Side-chain swaps in a minibinder against UPF0340 protein PL11_004445

A helical proline, flanked by an isoleucine and an arginine, marks this site on the target, UPF0340 protein PL11_004445 from Lactobacillaceae. Nearby loops supply several lysines. Every structure and binding effect described here is computed, not measured.

Target sequence: MSLENVKADLDAVLSEYFEEVKYPKNSLFVVGCSTSEIRGAWKGTSSSLDVGKVVYETVMDFLIPRKIEVAIQGCEHINRSLLMERATADRFGYEEVAVVPAMHAGGGTQVAAYQAMNDPVEVEHIQAFGGIDIGGTEIGMHVKFVQIPMRTQQRKVGEANVTCLKSRPKLVGGIRAQYEFTDNNLVE

Starting binder, 68 residues: HRRSPADVEYFRELLAADKAGDEDAVEALGERVPRLSPADRKMAVQIIRHYWQNGRVDEDFLRRFGLN

Backbone model:
């Protein structure tokens, strides 16, 4: 297991994802990432922060050219708050919260992103267009409803299982929709 | 290492899109970045980031890499 393998795994996932999923301009992509799950039993010389840097940089290689904004999920110790550029938060009207990430409260990917961003802030409650979950961190709460899971041929980043999400508009008032509960609702 | 004909054409297209002020073309080229060689991918990201920030490519950057 090496940082080069982590980058190659993530490249494969994101290449397939963005080939299939088209984002609106200036939309938002969320990253959930457990660096410890990526490492698994790996005892190499690379730190969790080094893994976080590779993850962030690789993601940004796909997002920046596409003009897609990023949000990085923190751990439960900071209520899974989302790290992003202040300009991004302002564009979407998100409320800043008064925390900063640490390795023990936020995680290695947020710390790496914080160091790389121009004016990082934490926010709560976003509605991302889609995202990637690396290591079972659960990102569905951050993706606009209706989130749709997407399977990629590359299933892992390092030792971590990967789930991708996209979204579609809600299907409200479909052909079979009912708006009153009557005895007819009991048929079939 | 010489740049592949495909990567040469990519940067030629990007320069043409910049000169035309064609933001939709730049966006389409952004989607093709992962198809570039690793070195050219990093270069393309820097050029496109500058374009989104400034509305044009950095001509000094292009000159340094023989792209103008």
């Amino acid at each position: 297991m090496s940082l080069e393998n982590v980058k190659a795994d993530l490249d494969a996932v994101l290449s397939e994802y963005f080939e299939e999923v088209k984002y609106p301009k200036n939309s938002l992509f969320v990253v959930g990432c457990s660096t410890s799950e990526i490492r698994g039993a790996w005892k190499g010389t690379s730190s969790s922060l080094d893994v976080g840097k590779v993850v962030y940089e690789t993601v940004m290689d796909f997002l920046i050219p596409r003009k897609i904004e990023v949000a990085i999920q923190g751990c439960e110790h900071i209520n899974r708050s989302l790290l992003m550029e202040r300009a991004t938060a302002d564009r979407f009207g998100y409320e800043e919260v008064a925390v900063v990430p640490a390795m023990h409260a936020g995680g290695g990917t947020q710390v790496a992103a914080y160091q790389a961003m121009n004016d990082p802030v934490e926010v709560e409650h976003i509605q991302a267009f889609g995202g990637i979950d690396i290591g079972g961190t659960e990102i569905g709460m951050h993706v606009k409803f209706v989130q749709i899971p997407m399977r990629t041929q590359q299933r892992k980043v390092g030792e971590a299982n990967v789930t991708c999400l996209k979204s579609r508009p809600k299907l409200v008032g479909g052909i079979r929709a009912q708006y009153e509960f009557t005895d007819n609702n009991l048929v079939e | 290492h010489r740049r592949s004909p495909a990567d040469v054409e990519y940067f030629r297209e990007l320069l043409a899109a910049d000169k035309a002020g064609d933001e939709d073309a730049v966006e389409a080229l952004g989607e093709r970045v992962p198809r570039l060689s690793p070195a050219d991918r990093k270069m393309a990201v820097q050029i496109i980031r500058h374009y989104w920030q400034n509305g044009r490519v950095d001509e000094d950057f292009l000159r340094r890499f023989g792209l103008n």

The binder's helix 2 meets target Lys22, Lys25, Phe62, Pro65 and Arg66. Its helix 3 covers target Ile64, Pro65 and Lys67, while binder Arg41 pairs with target Asp11 and Asp61. Swaps are always in the binder. Each design is built on and compared with the reference, the best design so far.

Design 1. The modelled interface for V8I+V33I is likely far worse than that of the starting reference. Val8, in helix 1, has no stable contact, while Val33, in helix 2, rests against target Pro65. The variant cannot be placed reliably. Crowding at the proline is plausible, but the two swaps are not separated. Neither is kept.

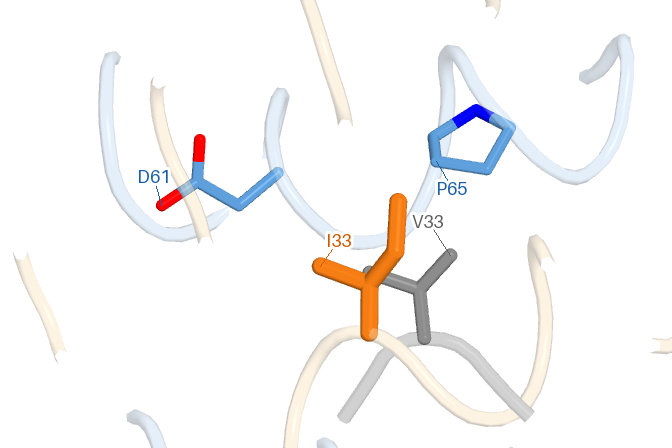
V33I beside target Asp61 and Pro65, with the old side chain gray, the new one orange and target residues blue. These views use one predicted model apiece and draw its polar contacts as dashes; the text counts only contacts that most of the models share.

Design 2. Predicted affinity following E27L+R35K increases. In helix 2, Leu27 gives up the glutamate's salt bridge to target Lys25 but lies against both Lys25 and Arg66, whose long carbon stems can suit a nonpolar partner. Binder Glu23 picks up a salt bridge to that lysine. Position 35, in the same helix, only grazes target Glu19 with either residue. The pair becomes the reference.

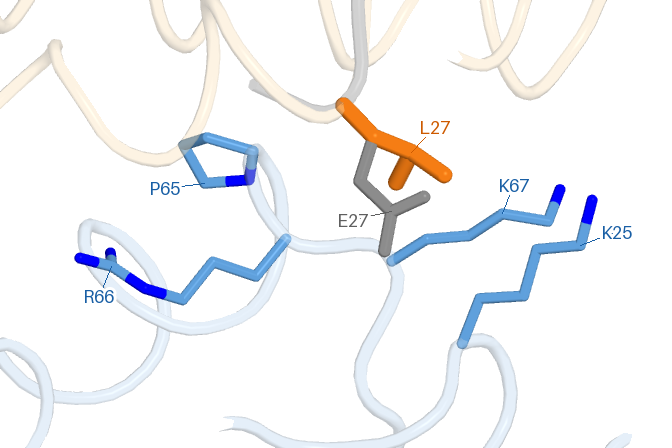
E27L with target Lys25, Pro65, Arg66 and Lys67.

Design 3. For V45W+R49F, the computed result is a large loss of binding. In the reference's helix 3, Val45 sits against target Asp61 and Pro65, and Arg49 against target Ile64. No dependable complex emerges with the two aromatic rings, perhaps because this stretch lacks room for them. Both are dropped.

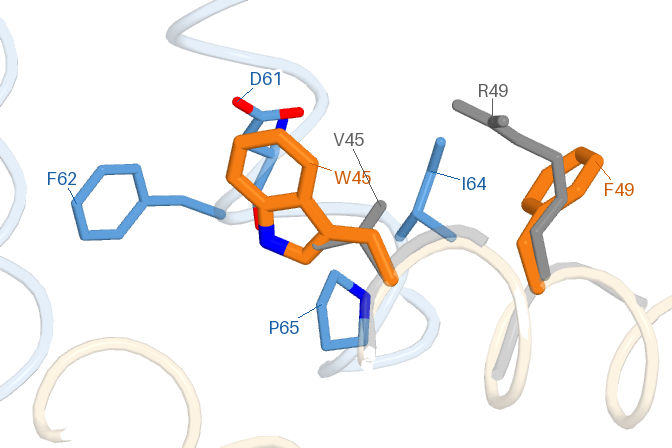
V45W+R49F laid onto the earlier design's pose, with target Asp61, Phe62, Ile64 and Pro65.

Design 4. Predicted binding, given E31D+P34N, rises. Glu31 forms a salt bridge with target Lys22, whereas the shorter Asp31 pairs with both Lys22 and Arg66. Asn34 keeps the proline's contact with target Phe62 and adds a hydrogen bond to Arg66, which a proline side chain cannot offer. Fuller polar engagement of that arginine may explain the gain. Both swaps carry forward.

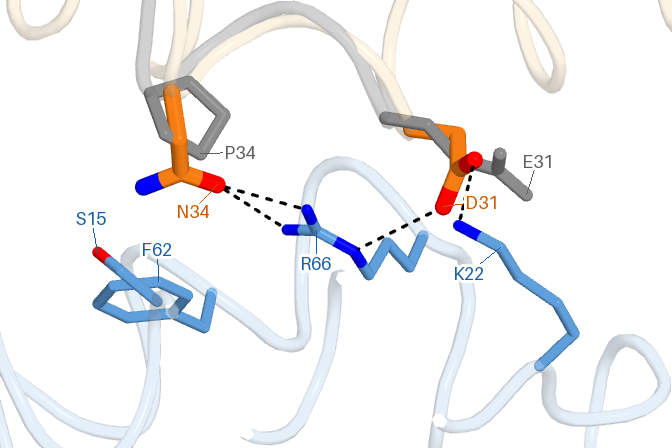
E31D+P34N with target Ser15, Lys22, Phe62 and Arg66.

Design 5. The model here is E23V+W52F, and it appears to impair binding. Glu23, in helix 2, only brushes target Lys25 and Lys67, and valine makes no lasting contact. Trp52, in helix 3, lies against target Ile64 and Lys67 and hydrogen-bonds to the Ile64 backbone. Phe52 touches target Pro65 and Lys67 but has no ring NH to donate, a possible source of the loss. The reference stands.

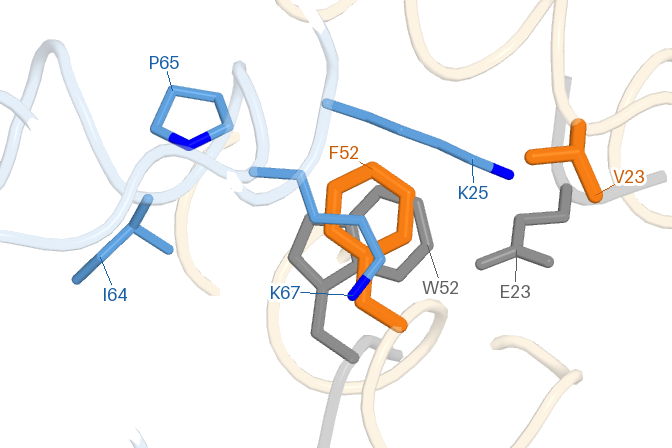
E23V+W52F with target Lys25, Ile64, Pro65 and Lys67.

Design 6. The modelled interface for D31E+K35E is likely about as good as the reference's. Glu31 keeps the salt bridge to target Lys22 and a backbone hydrogen bond to Arg66, but loses the Arg66 salt bridge. Glu35 loses the lysine's pairing with target Glu19, and binder Asn34 moves its hydrogen bond from target Arg66 to Ser15. The contacts do not explain why this costs so little. Neither swap is adopted.

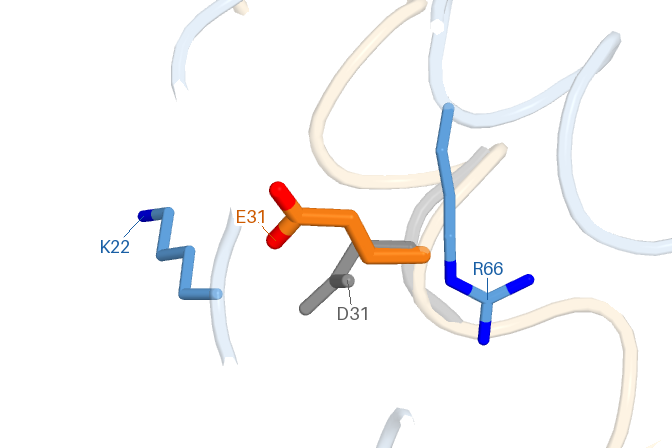
D31E with target Lys22 and Arg66.

Design 7. Expected affinity following G30A+K35R decreases sharply. Gly30, in helix 2, scarcely reaches target Pro65 and Arg66, while alanine presses on both. Arg35 preserves the salt bridge to target Glu19. Binder Val33 loses its contact with target Pro65, and binder Asp31 its backbone hydrogen bond to target Arg66, suggesting that the added methyl acts as a wedge. The pair is discarded.

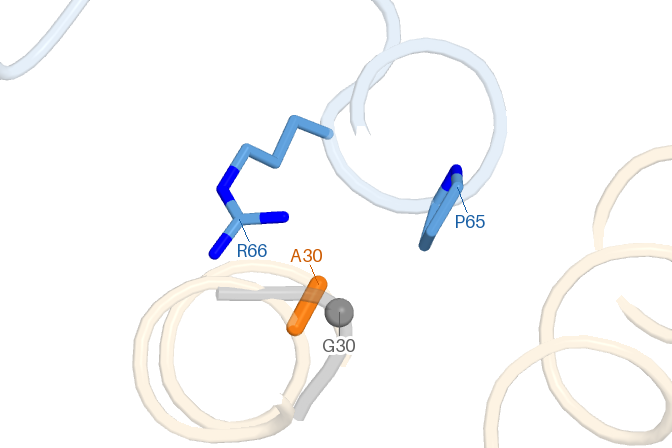
G30A with target Pro65 and Arg66.

Design 8. For G30A+Q46S, the prediction is a large loss of binding relative to the reference. Position 46, in helix 3, has no consistent contact before or after. Ala30 again meets target Pro65 and Arg66, binder Val33 again leaves the proline, and binder Asn34 loses its hydrogen bond to the arginine. The repetition casts suspicion on the alanine. The reference is unchanged.

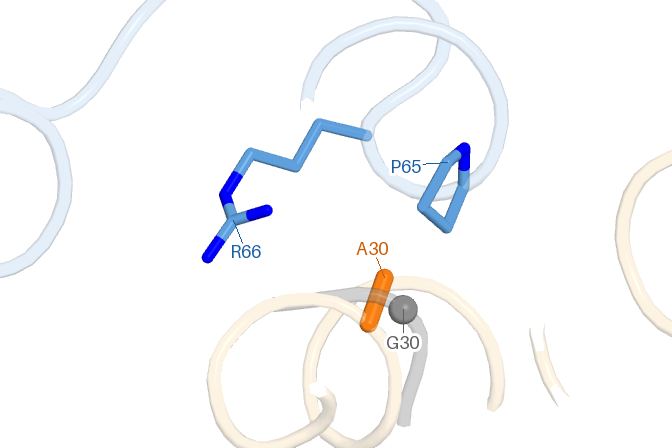
G30A beside target Pro65 and Arg66.

Design 9. Computed binding, given D31A+N34D, stays roughly level. Ala31 retains the backbone hydrogen bond to target Arg66 but forfeits both salt bridges. Asp34 stays against target Phe62, forms its own salt bridge with Arg66 and hydrogen-bonds to Ser15. Moving the acid about one helical turn may offset its removal from position 31. The swaps are not carried forward.

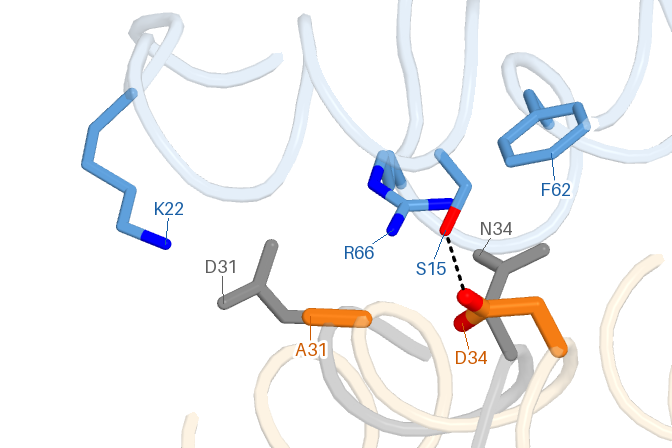
D31A+N34D with target Ser15, Lys22, Phe62 and Arg66.

Design 10. Modelling G30A+K35E suggests that it severely impairs binding. The reference has Gly30 close to target Pro65 and Arg66, and Lys35 paired with target Glu19. The variant has no trustworthy placement from which to read contacts. Since K35E is tolerated in design 6, alanine is the likelier cause. Neither swap stays.

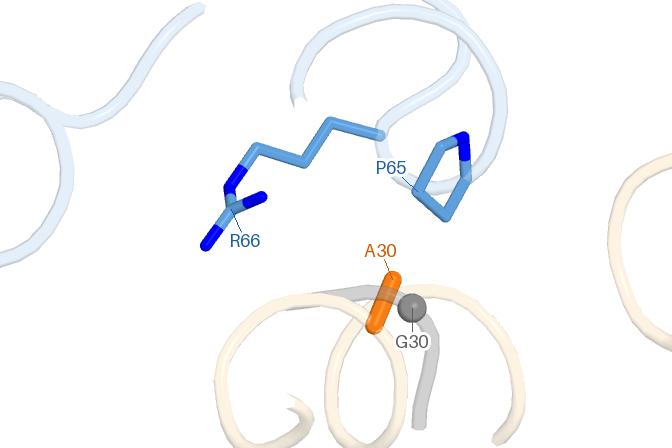
G30A near target Pro65 and Arg66.

Design 11. The modelled interface for D31N+V45M is likely much poorer than the reference's. Neutral Asn31 loses the salt bridges to target Lys22 and Arg66 and hardly reaches either. Met45 adds target Asp61 to the valine's contact with Pro65. Unlike in design 9, no new acid replaces the lost charge, though extra bulk at position 45 could also be responsible. The reference holds.

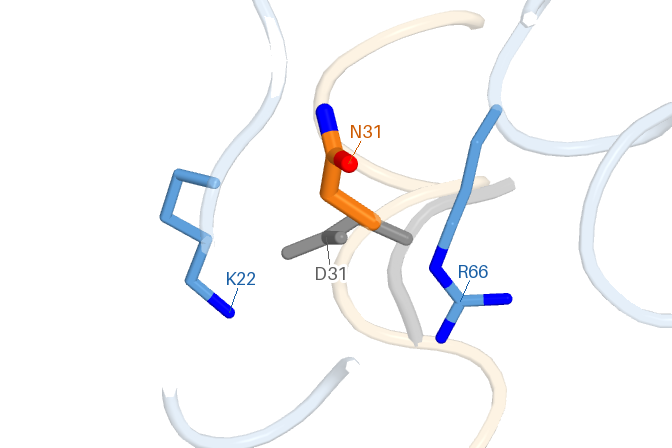
D31N with target Lys22 and Arg66.

Design 12. Predicted affinity following N34T+R49V decreases steeply. Asn34 contacts target Phe62 and Arg66 in the reference, and Arg49 lies along target Ile64. The variant settles into no reliable arrangement. Both replacements are short, beta-branched and modest helix formers, so either reach or helix shape may suffer. Both are set aside.

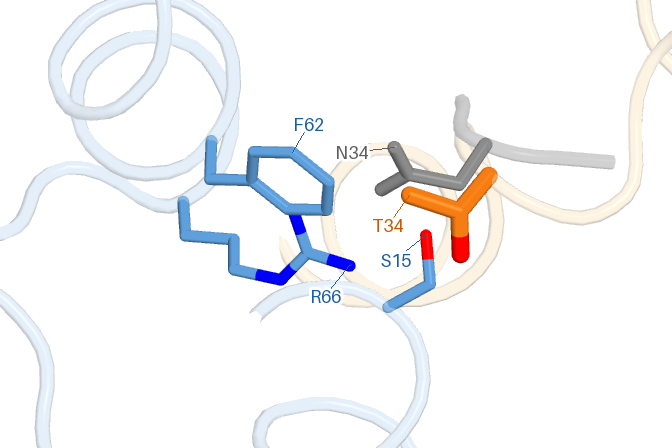
N34T with target Ser15, Phe62 and Arg66.

Design 13. For L27W+M43Q, the computed result is a gain in binding. Leu27 lies against target Lys25 and Lys67, and the broader tryptophan covers both plus Pro65. Position 43, in helix 3, has no persistent contact either way. Binder Glu23 and Asp24 gain salt bridges to target Lys67 and Lys25, respectively. These additions seem to outweigh several costs: binder Asp31 and Trp52 lose their backbone-mediated hydrogen bonds, binder Val45 leaves target Pro65, and binder Arg41 nears the like-charged target Lys7. This design becomes the reference.

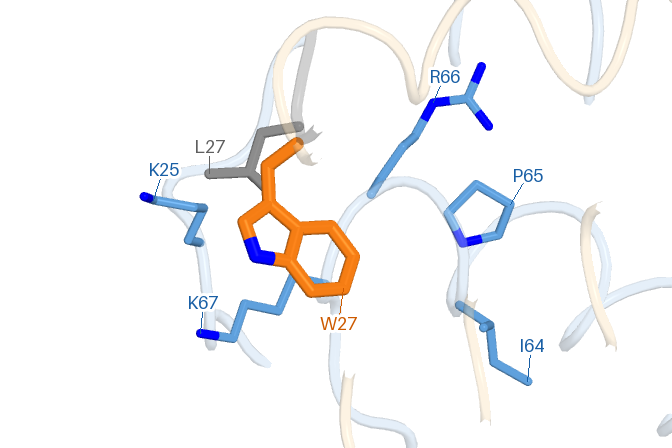
L27W with target Lys25, Ile64, Pro65, Arg66 and Lys67.

Design 14. Expected binding, given N34D+I48Q, stays about level. Asp34 remains against target Phe62 and trades hydrogen bonds to Arg66 and the Asp61 backbone for a salt bridge with Arg66. In helix 3, Gln48 keeps the isoleucine's contact with target Pro65 but loses Ile64, while binder Arg41 gains contact with target Phe62. Gains and losses may cancel. The reference is retained.

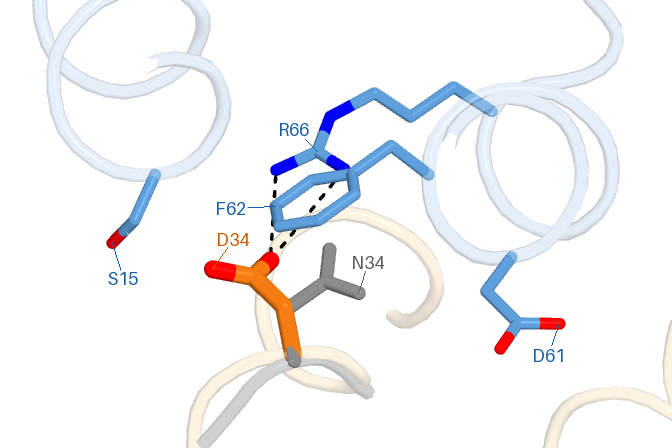
N34D with target Ser15, Asp61, Phe62 and Arg66.

Design 15. The modelled pair is N34L+W52V, and it appears to weaken binding greatly. Leucine cannot make the asparagine's side-chain hydrogen bonds, and valine is too small to match the tryptophan's spread over target Ile64, Lys67, Ile68 and Glu69. No convincing bound structure is found, and either swap could be the cause. Neither is kept.

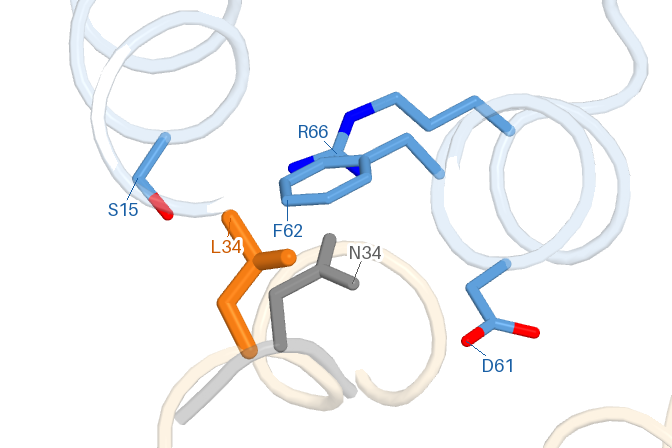
N34L with target Ser15, Asp61, Phe62 and Arg66.

Design 13 is the best overall, with predicted binding far better than that of the start. It carries E27W+E31D+P34N+R35K+M43Q.

Final sequence: HRRSPADVEYFRELLAADKAGDEDAVWALGDRVNKLSPADRKQAVQIIRHYWQNGRVDEDFLRRFGLN

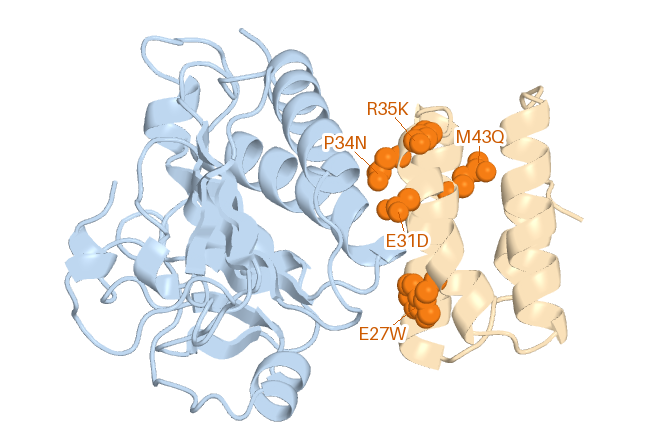
The final complex, with the target pale blue, the binder pale orange and side chains that differ from the start as orange spheres.

The predictions favor a binder that covers target Ile64 and Pro65 with nonpolar surface and offers acids to the surrounding basic residues. Because every swap comes in a pair, preferences at single positions are inferences. Tryptophan suits binder position 27, across target Lys25, Pro65 and Lys67, and position 52, across target Ile64 and Lys67 to Glu69. Binder Val33, Val45, Ile48 and Arg49 complete the packing.

On the polar side, the models favor a small polar residue, asparagine or aspartate, at binder position 34, and an acid at 31 or 34 near target Arg66. In the final design, binder Glu23 and Asp24 pair with target lysines, and binder Arg41 with target Asp11.

The predictions also favor keeping binder Gly30, since every design with alanine there fares far worse despite its added contact. They argue against the combinations that enlarge Val33 or Val45, replace Arg49, shrink Trp52, or put threonine or leucine at position 34.